# Fitting a nanobody to an acidic helical surface

This site posed a mixed chemical problem. Its helices placed exposed isoleucines among aspartates and glutamates, next to a tyrosine-bearing N-terminal segment. A binder had to cover nonpolar patches without stranding the neighbouring carboxylates, which are costly to strip of water.

The target was a DUF2789 domain-containing protein from Oceanospirillaceae: MLYYDTEMQQLFKQLGLNDDPDSIDDFIEQNKIYTHELHIADAPCWSKSQSDFLRESIYYDSKWSDSIDELDIILRN

The starting binder was a 114-residue nanobody: QVQLQESGGGLVQAGGSLRLSCAASGSDISNKVVGWYRQAPGKQREFVAISNTRRSAYAGSVKGRFTISRDNAKNTVYLQMNSLEPEDTAVYYCNVRRGIRKYWGQGTQVTVSA

Predicted structure:
């Protein structure tokens, strides 16, 4: 049974990105992380404010940390 | 379309272990992102584990106790659950992702008694 990841959509909206499914899929395909040691918050696709949000959310184990961990796995596939 | 069938759920005592299986058909999962979610009665579905071909990530509540793995020859995803607690009681769902899209199985019930 097919479902969209609504928590991931909420993360994209929080980051100030388009949160429609096709835009999210385009973002994922355009911004793959091939450098295995690179922290997700240091990826080149982020603005400074987006990078800061990701780093702080992981550091403080915010409600976003699970979705960010999932995005990390998705971007490195 | 990919079809997913979870199995291995059941009743287990606290502190016990259980291994869930998720057999996939209709698509090869060897290069895909796979995961496990769970849903307890009256609660929202919650993330448990996700894996690509090289990396895995876990929800904080299960880290160190649960392990996601796969057997590509059997086109199957596993969740090894150790040190089970009553709070782990839920219906467990495996999924296969293509980006934002998730394909889900029907789920398997895990019940952990005190």
């Amino acid at each position: 049974m097919l479902y969209y990841d609504t928590e991931m959509q909420q993360l994209f909206k929080q980051l100030g990105l388009n949160d429609d499914p096709d835009s999210i899929d385009d973002f994922i395909e355009q911004n793959k992380i091939y450098t295995h040691e690179l922290h997700i918050a240091d990826a080149p696709c982020w603005s400074k404010s987006q990078s800061d949000f990701l780093r702080e959310s992981i550091y403080y184990d915010s409600k976003w940390s699970d979705s960010i961990d999932e995005l990390d796995i998705i971007l490195r596939n | 379309q990919v079809q997913l069938q979870e199995s291995g759920g059941g009743l287990v005592q606290a502190g016990g272990s259980l291994r869930l299986s998720c057999a996939a058909s209709g698509s090869d999962i060897s290069n895909k992102v796979v995961g496990w979610y769970r849903q307890a009665p009256g609660k929202q579905r919650e993330f448990v584990a996700i894996s690509n071909t090289r990396r895995s990530a876990y929800a904080g509540s299960v880290k160190g106790r649960f392990t996601i793995s796969r057997d590509n020859a059997k086109n199957t995803v596993y969740l090894q659950m150790n040190s089970l607690e009553p709070e782990d009681t839920a219906v467990y769902y495996c999924n296969v992702r293509r980006g934002i899209r998730k394909y889900w199985g029907q789920g398997t019930q895990v019940t952990v008694s005190a």

Every structure and binding outcome here was computed, and none was measured. Numbering runs sequentially along each chain rather than following an antibody scheme. Each step edited the current lead, initially the starting binder.

## 1. R55->Y + I100->F

In the binder's CDR2, R55 hydrogen-bonded to the backbone of target H36 but lay near the like-charged R76. In CDR3, I100 nestled among target Y4, M8, P21 and I24 and paired backbones with D5.

The variant was predicted to be a poorer binder than the current lead. Y55 removed the charge repulsion, but F100 lost the backbone pairing, perhaps because its ring displaced the loop.

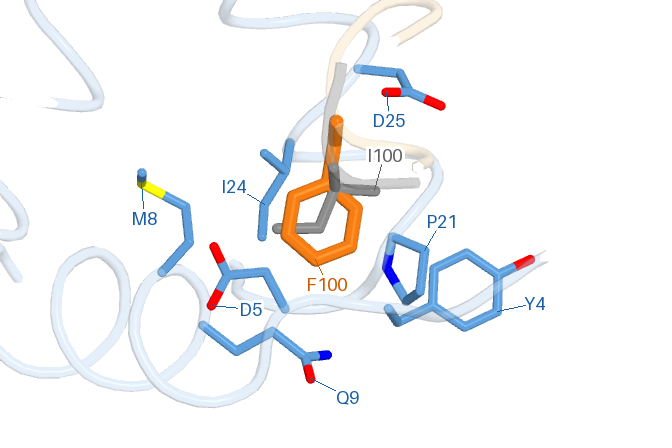
I100->F near target Y4, D5, M8 and I24, with old side chains gray, new ones orange and target residues blue. The close-ups each come from a single predicted structure, whose polar contacts are dashed; the discussion ignores those that don't recur across predictions.

## 2. N52->F + G99->N + K102->L + Y103->F

Binder N52 hydrogen-bonded to the backbone of target I73, and G99 grazed D25 and I28. K102 formed a salt bridge with target D5, while Y103 leaned on L2.

The predicted grip loosened greatly, and no reliable pose emerged. Removing two polar partners may have contributed.

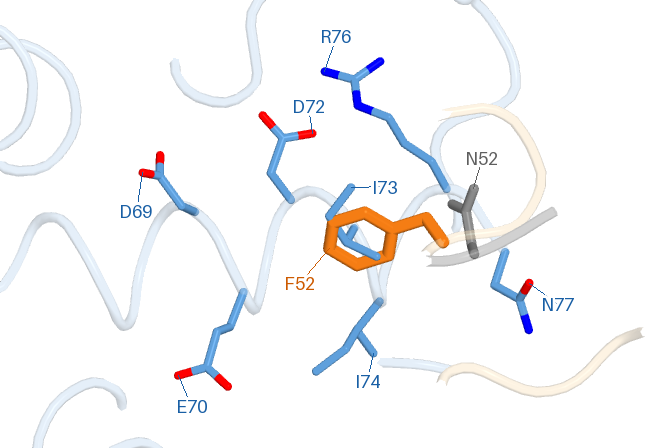
N52->F near target I73 and N77, with the variant overlaid on the earlier pose.

## 3. V33->P + I50->T + R54->G

Binder V33, in CDR1, covered target I74 and N77. I50 lay against target E70 and I73, and R54 against H36.

Predicted binding was worse, with the placement uncertain. The edits may have thinned the nonpolar cover over the target helix or disturbed the binder's backbone.

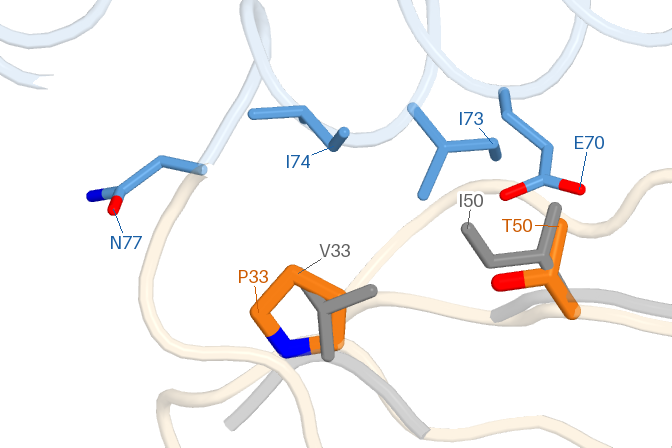
I50->T + V33->P beside target E70, I73, I74 and N77.

## 4. I50->K + G99->N + R101->K + Y103->R

Binder R101 formed salt bridges with target D22 and D25. I50 met target E70 and I73, G99 skimmed D25, and Y103 touched L2.

The modelled complex was much less stable and had no dependable pose. Added positive charge was apparently not enough, even on an acidic target.

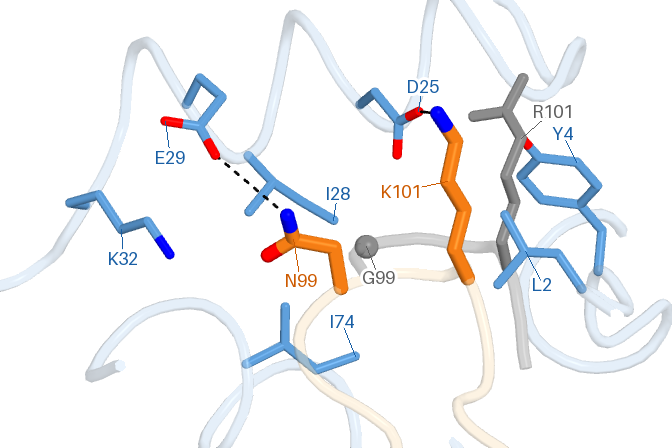
R101->K + G99->N near target L2, Y4, D25 and I28.

## 5. S51->L + N52->P + A59->G + Y103->L

Binder S51 and A59 only brushed target I73 and D66, respectively. N52 hydrogen-bonded to the target's I73 backbone, and Y103 rested on L2.

This sequence was predicted to bind more loosely, and its position was unresolved. Proline cannot donate asparagine's hydrogen bond and may also have distorted CDR2.

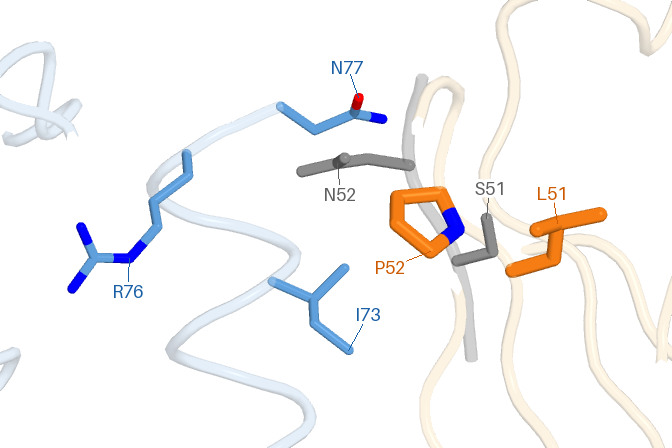
N52->P + S51->L near target I73, R76 and N77.

## 6. S51->G + R97->H

Binder S51 grazed target I73, while R97, in CDR3, formed salt bridges with D5 and E70 and touched I74.

The variant was computed to be a poorer binder, without a trustworthy pose. Histidine, shorter and mostly neutral, probably could not span both acids.

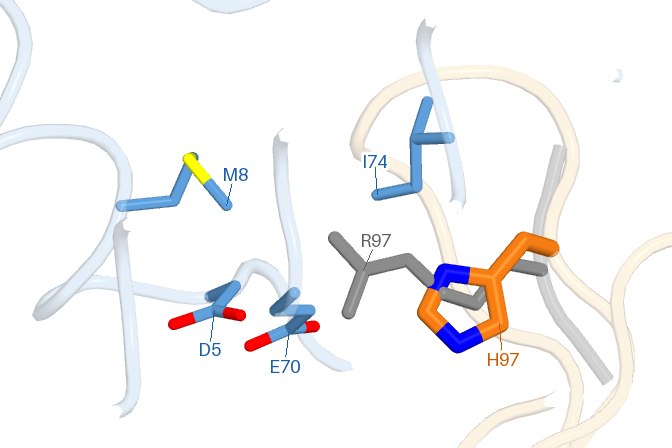
R97->H among target D5, M8, E70 and I74.

## 7. I50->L + Y58->L

Binder I50 sat on target E70 and I73, whereas Y58 scarcely reached D69.

The predicted grip loosened. L50 kept the same partners and L58 remained peripheral, so the contacts did not explain the loss.

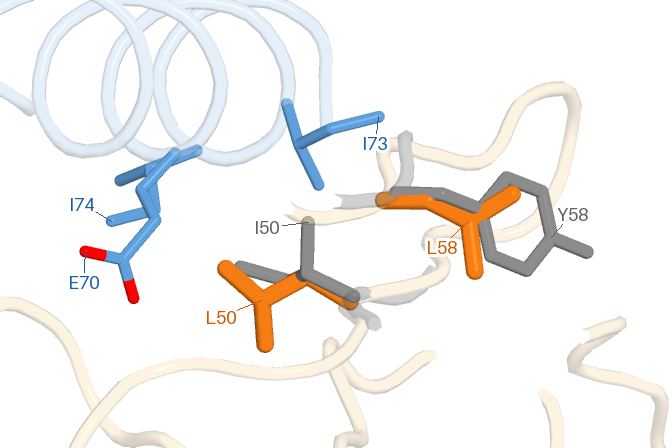
I50->L + Y58->L with target E70, I73 and I74.

## 8. K32->Y + R98->I + I100->V + K102->Q

Binder K32 and R98 lightly touched target N77 and D25, respectively. I100 lodged among target Y4, M8 and I24, and K102 paired with Y3 and D5.

Predicted binding was far better, and all four edits entered the current lead. The pose shifted: V100 moved to target E29, and Q102 hydrogen-bonded to the Y3 backbone. Y32 stayed marginal, and I98 had no lasting contact.

The binder's framework now joined in further, with Q44 hydrogen-bonding to target T6 and R45 engaging Y3. Meanwhile, binder R97 turned to target Y4 and D25. Releasing CDR3 from its old seat plausibly allowed a better overall fit.

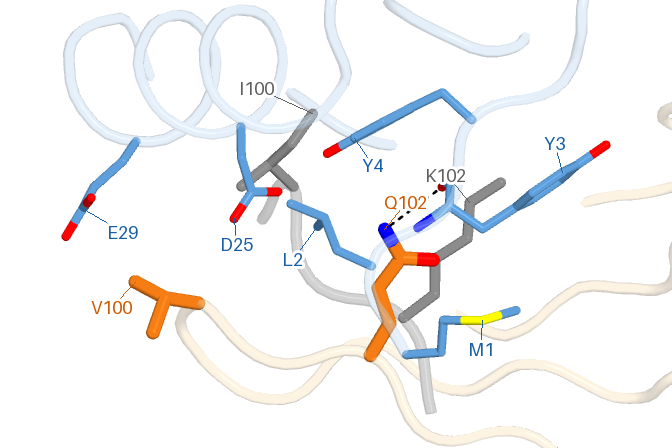
I100->V + K102->Q near target Y3, Y4, D25 and E29, with the old binder overlaid on the new pose.

## 9. R54->V + R97->K + I98->R

Binder R54 touched target H36, and I98 had no regular partner. R97 contacted target Y4 and I74, with a hydrogen bond to Y4 and a salt bridge to D25.

The modelled complex was far less stable. V54 and R98 made no sustained contact, and K97 merely grazed the target. Keeping the charge did not preserve the contacts at 97, suggesting that side-chain shape mattered.

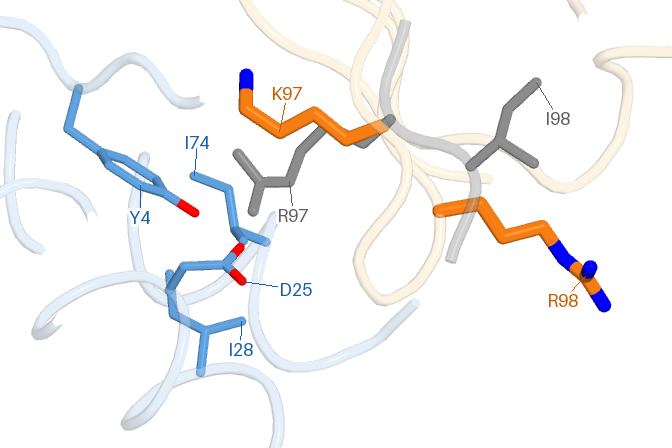
R97->K + I98->R near target Y4, D25, I28 and I74.

## 10. S56->M + R97->T

Binder S56 skimmed target I73, while R97 spanned Y4, D25 and I74.

The sequence was predicted to bind much more loosely. M56 added little, T97 only brushed target N77, and binder R55 lost its salt bridge to D69. Threonine was probably too short to fill the space.

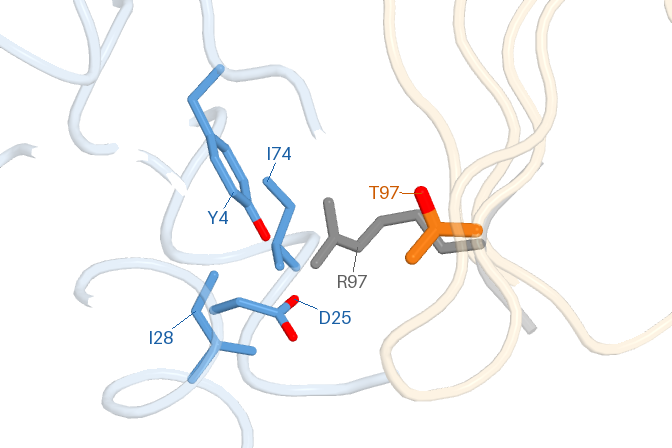
R97->T near target Y4, D25, I28 and I74.

## 11. I50->W + A57->W

Binder I50 covered target E70, I73 and I74, and A57 sat against D69.

The variant was predicted to be a far poorer binder, with no convincing pose. Two indole rings probably overcrowded a face already close to the helix.

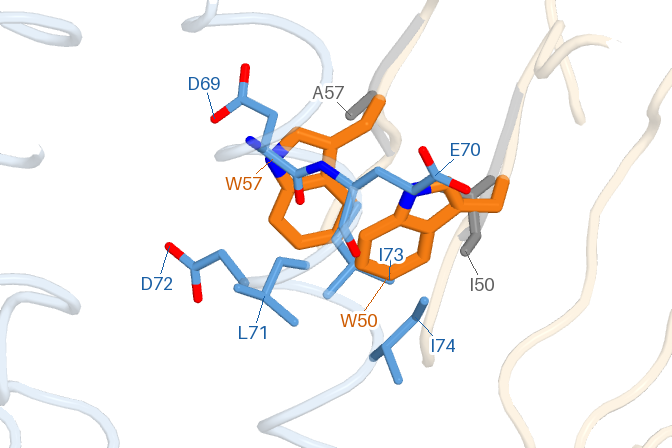
I50->W + A57->W against target D69, E70, I73 and I74, with the variant overlaid on the earlier pose.

## 12. S56->T + V100->I + Q102->K

Binder S56 grazed target I73, V100 touched E29, and Q102 hydrogen-bonded to the Y3 backbone.

The predicted grip loosened sharply. T56 stayed marginal, but I100 and K102 regained most of their original contacts as the pose shifted, and the binder's Q44 and R45 contacts vanished. This suggested that positions 100 and 102 selected the pose, and that a well-buried residue could favor a weaker arrangement.

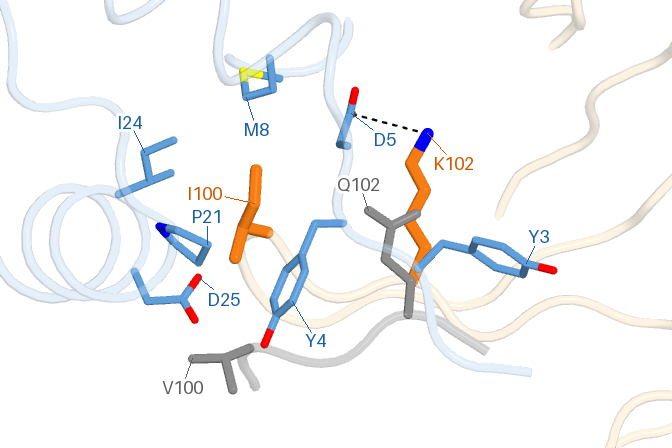
V100->I + Q102->K near target Y3, Y4, D5 and M8, with the old binder overlaid on the new pose.

## 13. V100->H + Q102->Y

Binder V100 leaned on target E29, and Q102 held the Y3 backbone.

Predicted binding was far worse. H100 hydrogen-bonded to target D25, and Y102 lay against Y3 and Y4. However, binder R45 lost its hold on Y3 and R97 its packing on Y4, so the new rings may have displaced more useful contacts.

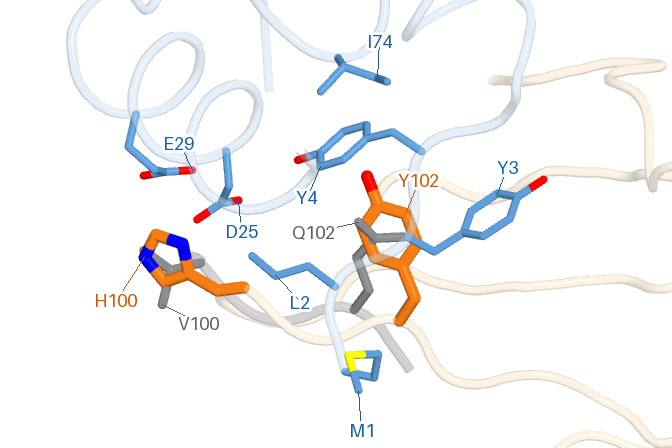
Q102->Y + V100->H near target Y3, Y4, D25 and E29.

## 14. R54->K + R55->T + Y58->I

Binder R54 touched target H36, R55 formed salt bridges with D69 and D72, and Y58 brushed D66.

The modelled complex was about equally stable, and the current lead was kept. K54 hydrogen-bonded to target H36, while T55 and I58 made only glancing contact. The salt bridges of binder R55 and K63 disappeared, suggesting that they contributed little or were compensated.

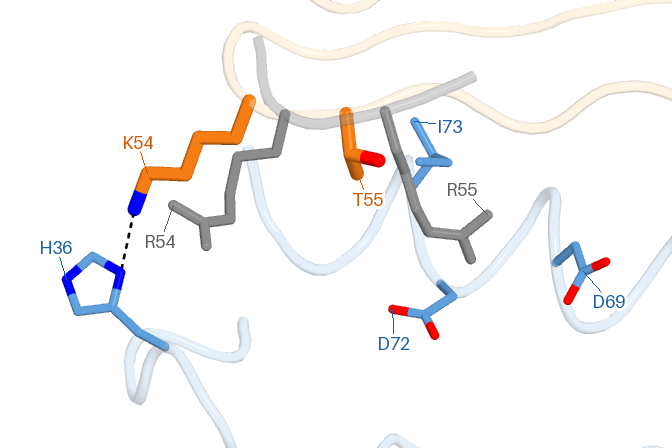
R55->T + R54->K near target H36, D69, D72 and I73.

## 15. Y32->F + S51->D + N52->H + R97->Q

Binder Y32 and S51 grazed target N77 and I73, respectively. N52 hydrogen-bonded to the target's I73 backbone, and R97 spanned Y4, D25 and I74.

The sequence was predicted to bind far more loosely and could not be placed reliably. A smaller residue at 97 and a new carboxylate near an acidic helix were both plausible causes.

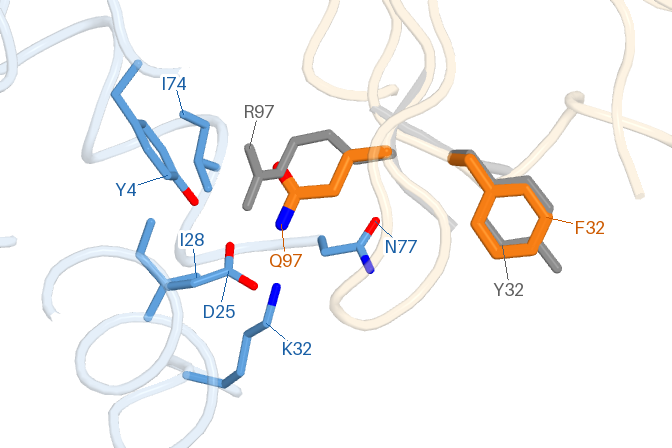
R97->Q + Y32->F near target Y4, D25, I74 and N77, with the variant overlaid on the earlier pose.

## 16. R54->E + A59->F + R97->W

Binder R54 rested on target H36, A59 scarcely reached D66, and R97 contacted Y4, D25 and I74.

The variant was predicted to be a better binder and became the current lead. W97 lay against target I74, and its backbone hydrogen-bonded to N77. F59 covered target E7 and D66, while E54 only brushed H36. Binder R45 also paired backbones with target T6.

Positive charge at 97 was therefore dispensable in this combination. A long, flat side chain, which arginine and tryptophan both supply, may have mattered more, though the gain could not be assigned to one edit.

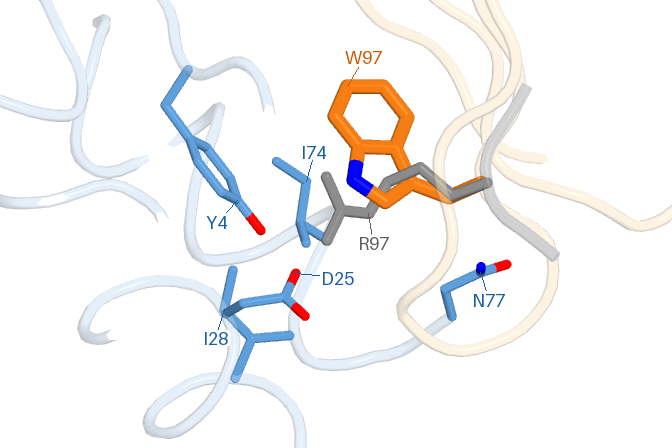
R97->W among target Y4, I28, I74 and N77.

## 17. Y32->T + N52->S

Binder Y32 grazed target N77. N52 still touched target I73 but had lost its hydrogen bond there.

The predicted grip tightened, and both edits were kept. T32 and S52 made only faint contact. Binder Q44 settled against target T6, while V33 and W97 lost backbone hydrogen bonds to N77. Smaller side chains may have eased the fit, but the contacts offered no clear explanation.

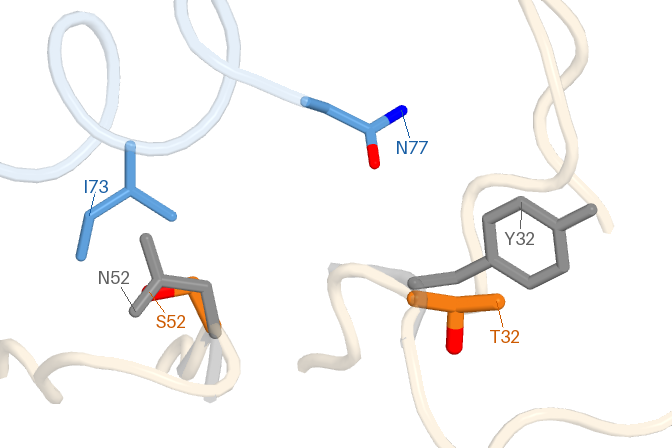
N52->S + Y32->T beside target I73 and N77.

## What this target wants from a binder

The best design came from step 17, with a confidently modelled interface and far better predicted binding than the start: QVQLQESGGGLVQAGGSLRLSCAASGSDISNTVVGWYRQAPGKQREFVAISSTERSAYFGSVKGRFTISRDNAKNTVYLQMNSLEPEDTAVYYCNVWIGVRQYWGQGTQVTVSA

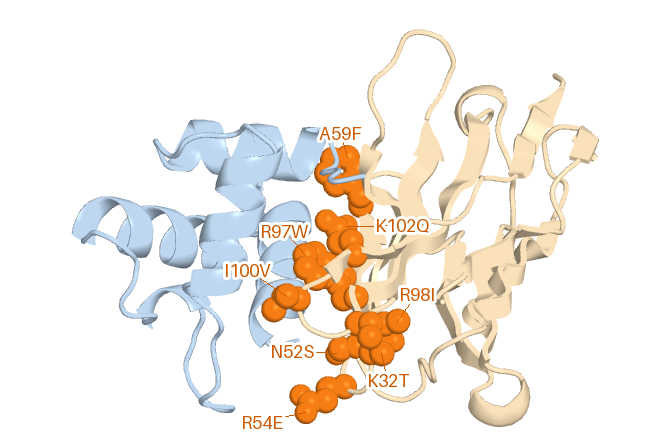
The final complex, with the target pale blue, the binder pale orange and side chains differing from the start as orange spheres.

The predictions favored a pose in which the binder's framework carried much of the interface. Binder Q44, R45, F47 and W104 engaged the target's N-terminal stretch from Y3 to E7, and Y37 hydrogen-bonded to E70. These positions were never edited, so their importance was inferred from contacts.

Over target I73 and I74, the models favored moderate nonpolar side chains, binder V33 and I50. They favored a large, flat residue at binder 97, where tryptophan finally met target Y4, I28 and I74. In CDR3, compact V100 and neutral, hydrogen-bonding Q102 went with the preferred pose. An aromatic at 59 and small polar residues at 32 and 52 also accompanied gains, although no edit was tested alone.

The predictions argued against restoring I100 with K102, placing rings at both 100 and 102, shrinking residue 97, or crowding 50 and 57. Despite the target's acidity, they favored shape and backbone hydrogen bonding over extra positive charge.